Substitutions in a nanobody against an ATP-grasp protein

The target is a bacterial ATP-grasp domain-containing protein.

Target sequence: MPTLILTPRFTEDAQALWRAANRLGWDVERLRSWQVLDELRSIADPVLYLEGLFGQTLAAEFGLRLLEPPLDWLPNLPREFRKRWGSLSTLEACRELVEPAFIKPPNDKSFPARVYTGAELPLEYDNDTPVLVAEVVAWEKEFRCFVLDRQIRAISVYLRNGELQRDRDFAAADAELAEVESFVDLVLADTRIELPRTAVLDVGVICDRGWAVVEQNAAWGAGLYGCDPVRVLEVLKYAAVQI

Starting nanobody, numbered sequentially rather than by an antibody scheme: QVQLQESGGGLVQAGGSLRLSCAASGRTISSYTMGWYRQAPGKEREFVATISSDGSTNYADSVKGRFTISRDNAKNTVYLQMNSLKPEDTAVYYCAATLIPISDDFVGTLSLWSYWGQGTQVTVSS

This is the structural model for those sequences.
């Protein structure tokens, strides 16, 4: 019997997963603090939905390691799936940029992901702090795909022309979802592309360039948007491995 | 705060050789990706060669086998050895530097290069 483990924070995504876990007959445990009590360590089949910054530390309390993409996953994608330049770099390197670029921390939210000039970058982090840097492009639309064993398990639109689609209930036409699936299937079929057993692939259409990969996120910490929470739980079952 | 100064340009007959130098000052270049670009009159600046901080090199197809980029981090200098020169190699040659890793498919993106030299003229007579 799986047990869904949730952080102390109350979020819409955690609540949607809680309700879905109940429908599947799973147990659910919401941590009361960022420490794991001894009786929780004896849970036989924990399924973790955690926050990125502290996720690995909490997973280790359950004897688990969370699956994550490599830091340089996006810049190492074949050009036809990126359609824009991108690199794994450092804050020091990016401070020397002469043009604005899209810059984000690779695996955490230590500072906001957005377009920066070199002068705008935060000063409180070490110069060798890794960052992903990429060409500024305009995204017509963006979709989130939960993936297990290189197969799509859930899809949702989340942005159209920079606008979050919550007020539209994340609606997308079947023909549009088929286009997303077709593109993601090409990515998943390409043996040059490394993926952990579970992943979240964000994909979209760059204006005047077509379909491209936005980024990979770890499944255990990704927001659901309009994805079916039951299908997301099926992915989350495999988002960690025993140490 | 890196300053780049090219030297070694000049007039040479077709089939000849020249060695360009790019001396850097202000900071050591050991962590930098270095590049050579060239611009002929009426044309856009085009990629010639790059050398990464680990010594990996990349070349434009038009110069591959004839030109060699190298670096001497102790002298804070990058070189371009140009052999078997052709009249179409006539251009102003620019040295460039960046801390951003440059993959082969981004060599045409000039905005990634933080520092540029003033250029040195190479003229290849027929």

Every structure and binding outcome described here is a computational prediction, not a measurement.

1. In the binder's CDR3 loop, L99 rests against E92 and A93 on a target helix. What does L99H do to predicted binding?

Result: Predicted affinity decreases, so the starting design remains the parent, the best design so far. No reliable pose emerges to show the new contacts. A polar ring may suit the surface around target A93 less well than leucine does.

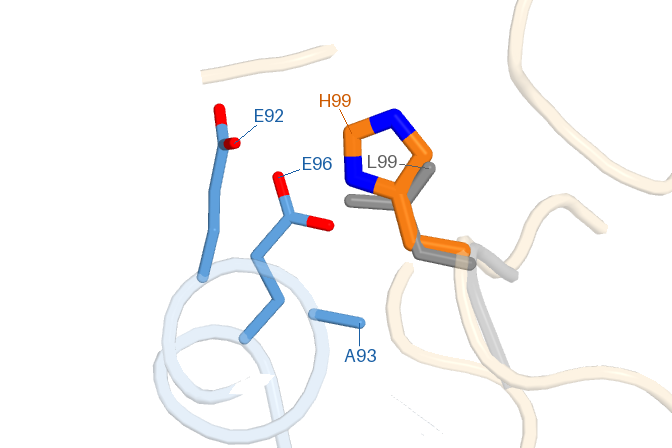
L99H beside target E92, A93 and E96, with the old side chain in gray, the new one in orange and target residues in blue. Each close-up shows one of several predicted models, with close polar atoms joined by dashes; some don't hold up in repeat predictions, and the text doesn't count them.

2. Binder S111, also in CDR3, touches E99 in a target loop. How does S111D compare with the parent?

Result: The calculation strongly disfavors it, and serine stays. The variant cannot be placed with confidence. A charged group may be hard to accommodate here, and the acidic target E99 could add repulsion.

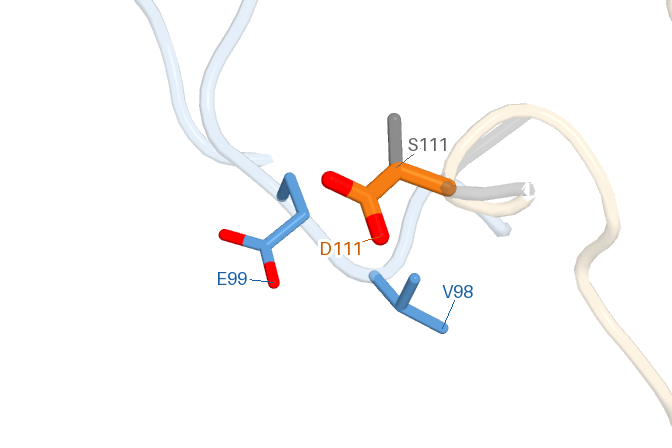
S111D laid onto the parent's pose, with target V98 and E99.

3. Binder Y115, at the end of CDR3, lies against target E96 and hydrogen-bonds to it. What follows from Y115N?

Result: The variant is expected to be a much weaker binder and is dropped. Its binding geometry is uncertain. Asparagine can form hydrogen bonds, but it probably lacks the reach and broad surface that tyrosine offers target E96.

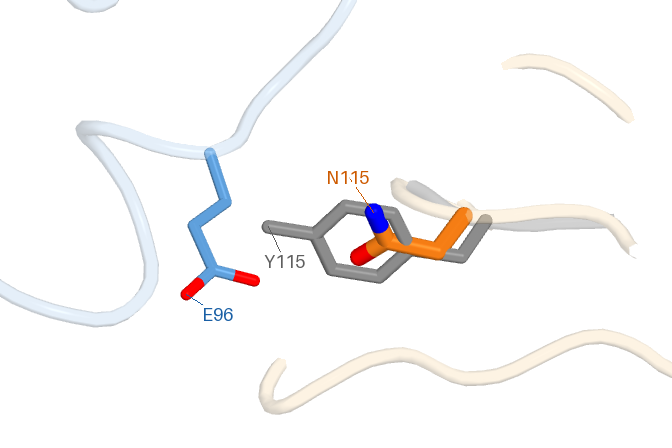
Y115N beside target E96.

4. The neighboring binder residue, S114, contacts target E96 and hydrogen-bonds to its backbone. How does S114H fare?

Result: Predicted affinity falls sharply, and the parent is kept. With no dependable pose, the cause can only be inferred: a ring may not fit where the small serine approaches the target's main chain.

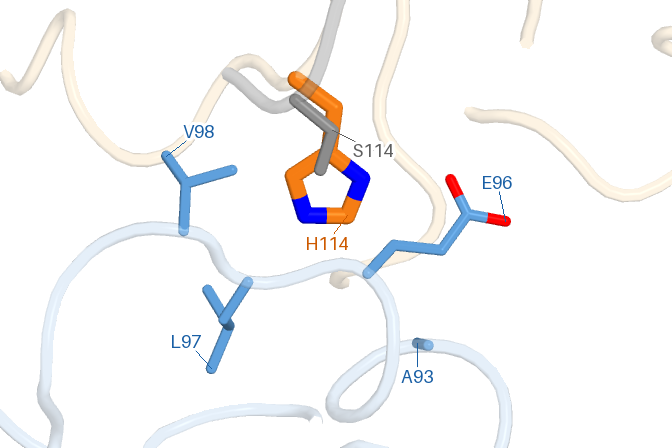
S114H with target A93, E96, L97 and V98.

5. In CDR3, binder D105 sits against R79 on a target helix. What is the effect of D105L?

Result: This substitution is heavily disfavored by the calculation and is discarded. The modelled complex is too uncertain to interpret, but removing a negative charge near target R79 and R82 plausibly costs electrostatic attraction.

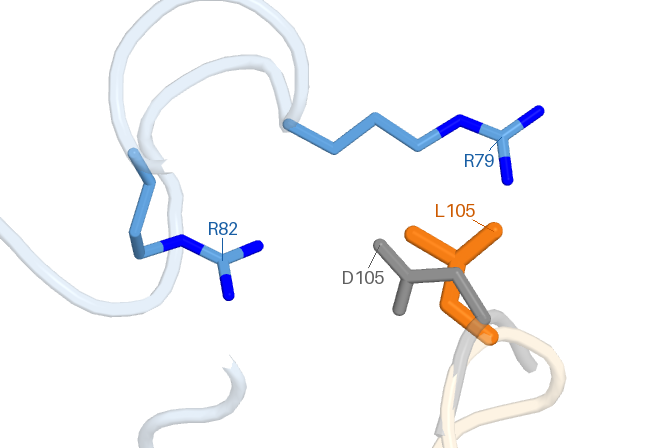
D105L near target R79 and R82.

6. Binder F106 in CDR3 contacts target R82, R84 and W85. Which way does F106T move the prediction?

Result: Predicted affinity increases, and F106T is carried forward. Threonine touches only target W85, while binder D105 gains a salt bridge to target R79. Removing the bulky ring may let the loop settle so that these charges pair.

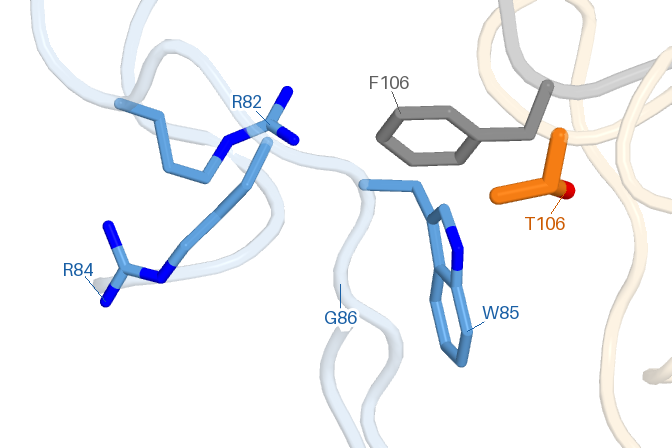
F106T with target R82, R84, W85 and G86.

7. In the new parent, binder S111 still touches target E99. What happens with S111K?

Result: The variant is expected to be a weaker binder, so serine is retained. Lysine lies against target W85 and E99 and hydrogen-bonds to the backbone of target P100. These added contacts do not explain the decline. Since aspartate is also disfavored, partly burying a charge of either sign may be costly.

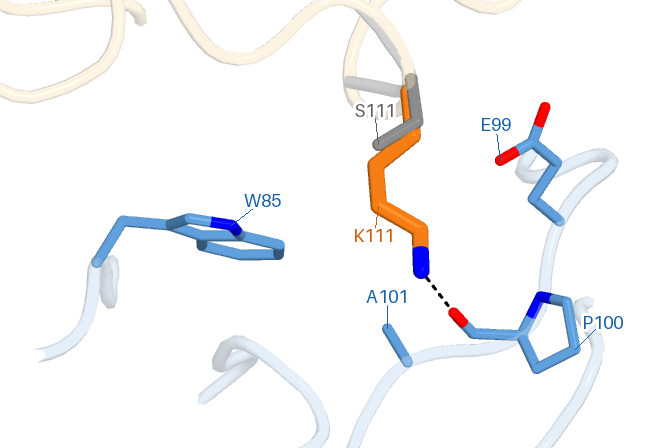
S111K with target W85, E99, P100 and A101.

8. Binder T106 leans on W85 in a target loop. How does the calculation treat T106E?

Result: It is strongly disfavored, and threonine stays. No trustworthy pose is found. Although target arginines are nearby, a longer, charged side chain may sit poorly against target W85 or disturb the salt bridge made by binder D105.

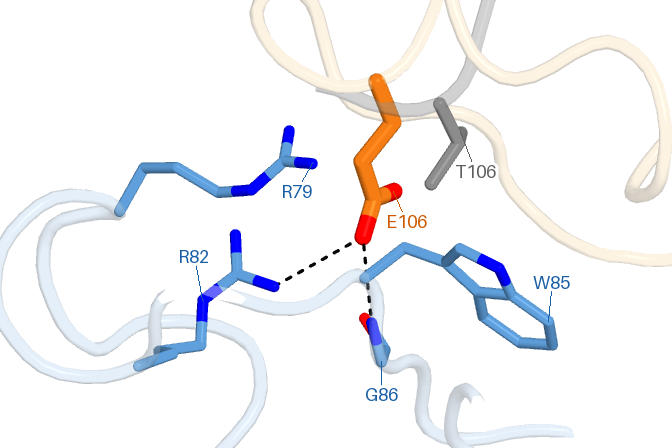
T106E with target R79, R82, W85 and G86.

9. Binder T109 in CDR3 also touches target W85. What comes of T109V, which exchanges a hydroxyl for a methyl group?

Result: The calculation favors the variant, which becomes the parent and carries F106T/T109V. Valine keeps the contact with target W85. It resembles threonine in shape, and its wholly nonpolar surface probably suits the tryptophan ring better.

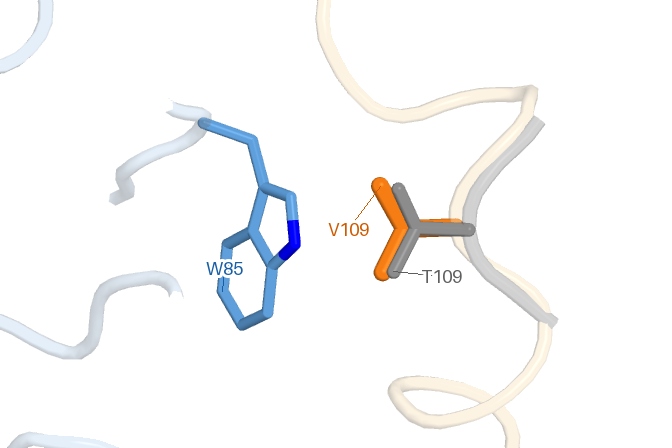
T109V beside target W85.

10. Binder V109 now rests on target W85. How does V109I, adding one carbon, affect the design?

Result: Predicted affinity decreases, and valine is kept. Isoleucine still touches target W85, so the contacts alone give no explanation. Together with the previous round, this suggests that size matters here as well as nonpolar character.

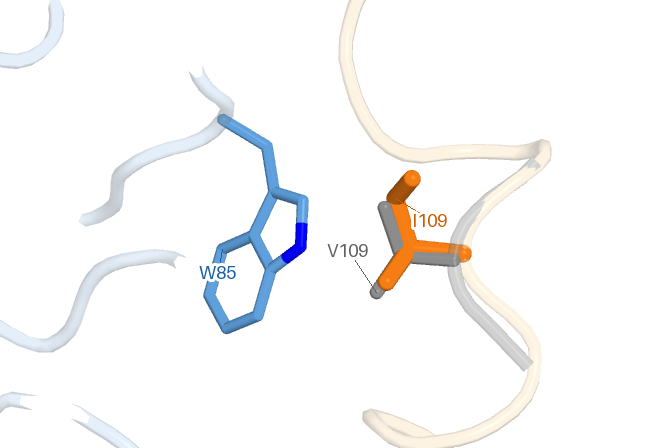
V109I beside target W85.

11. Binder S111 remains in contact with target E99. What does S111R do?

Result: A far weaker binder is expected, and the parent is unchanged. Arginine could in principle pair with glutamate, but there is no reliable pose to support that. The outcome adds to the suggestion that this position tolerates charge poorly, and bulk may contribute.

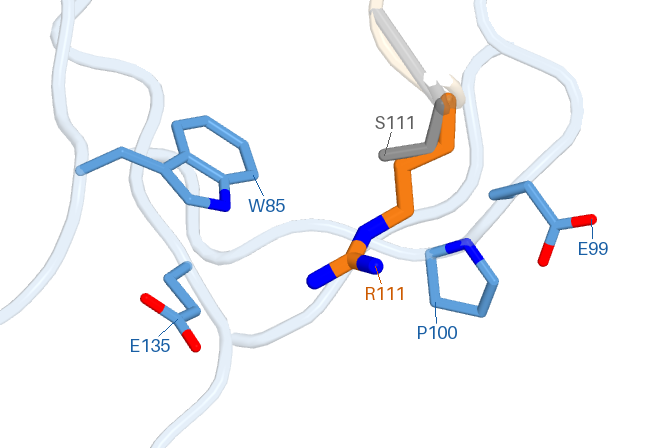
S111R superimposed on the parent's pose, with target W85, E99, P100 and E135.

12. The parent still places its S111 against target E99. How does S111V compare?

Result: Predicted affinity rises, and S111V joins the parent. Valine touches both W85 and E99 of the target, while binder T106 loses its contact with W85. Lysine reaches that tryptophan too, so valine's advantage probably lies in doing so with a compact, uncharged side chain.

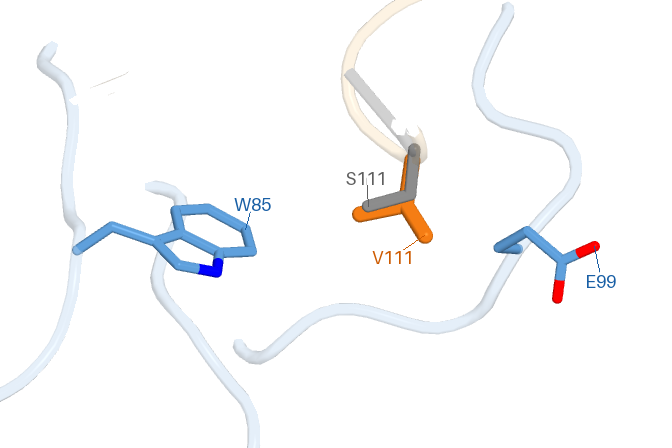
S111V with target W85 and E99.

13. In CDR1, binder Y32 lies against target E96 and forms a hydrogen bond with it. What is the outcome of Y32N?

Result: The calculation disfavors it by a wide margin, and tyrosine stays. The variant's placement is uncertain. As at binder position 115, the short amide probably cannot replace tyrosine's combination of reach and packing.

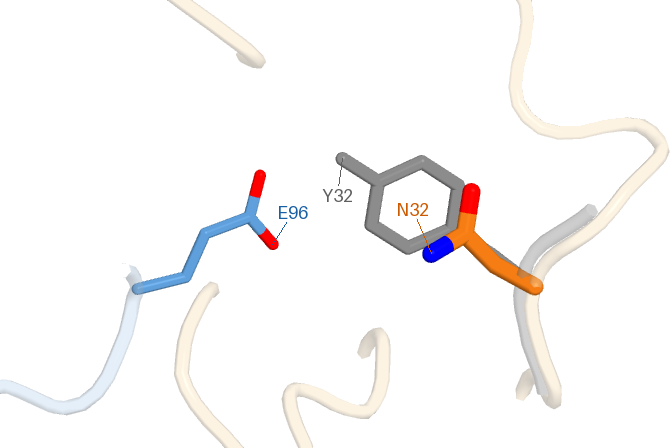
Y32N overlaid on the parent's pose, with target E96.

14. Binder I100 in CDR3 nestles against target S89, A93 and L97. What does I100L, an exchange between isomers, do?

Result: Predicted affinity drops steeply, so isoleucine is retained. Leucine contacts target A93, C94 and L97, but not S89. Binder P101 loses its backbone hydrogen bond to target S87, and binder V111 no longer touches target W85. Moving the side chain's branch point appears to shift other parts of CDR3.

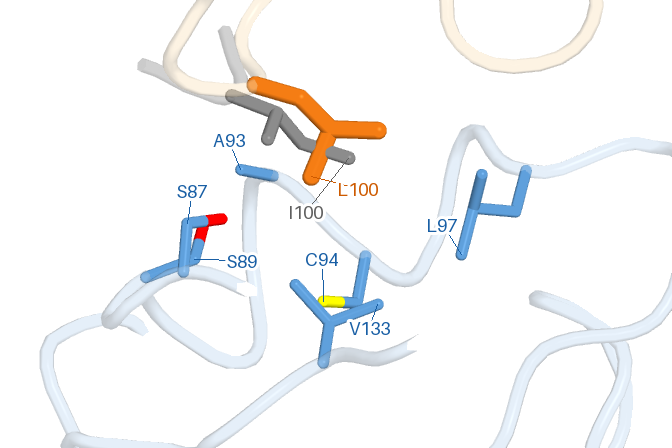
I100L with target S87, S89, A93, C94, L97 and V133.

The best design overall is the one from round 12, carrying F106T/T109V/S111V. It is expected to be a much stronger binder than the starting nanobody, and its interface is predicted with confidence.

Final sequence: QVQLQESGGGLVQAGGSLRLSCAASGRTISSYTMGWYRQAPGKEREFVATISSDGSTNYADSVKGRFTISRDNAKNTVYLQMNSLKPEDTAVYYCAATLIPISDDTVGVLVLWSYWGQGTQVTVSS

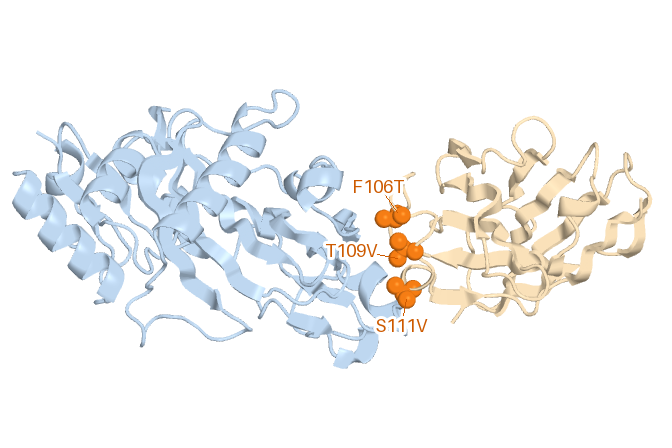
The whole final complex, with the target in pale blue, the binder in pale orange and the side chains of F106T/T109V/S111V as orange spheres.

The predictions favor a binder that surrounds target E96 with polar partners: a salt bridge from R27, hydrogen bonds from Y32 and Y115, and a hydrogen bond from S114 to the target backbone. Around target A93, they favor the binder's nonpolar L99 and I100, with binder P101 making a backbone hydrogen bond to target S87 nearby.

At target W85, the preference is for compact nonpolar side chains, with valine at binder positions 109 and 111 alongside L112, which also touches target V133. The acidic binder D105 forms salt bridges with target R79 and R82 in the final model, and a small, neutral threonine is favored next to it at 106. The roles of binder R27, P101 and L112 rest on modelled contacts alone, since no round changes them.

The predictions argue against a charge of either sign at binder position 111, phenylalanine or glutamate at 106, leucine in place of the acid at 105, histidine at 99 or 114, and asparagine at 32 or 115. They also call for attention to shape at the nonpolar positions, where even V109I and, more severely, I100L lower predicted affinity.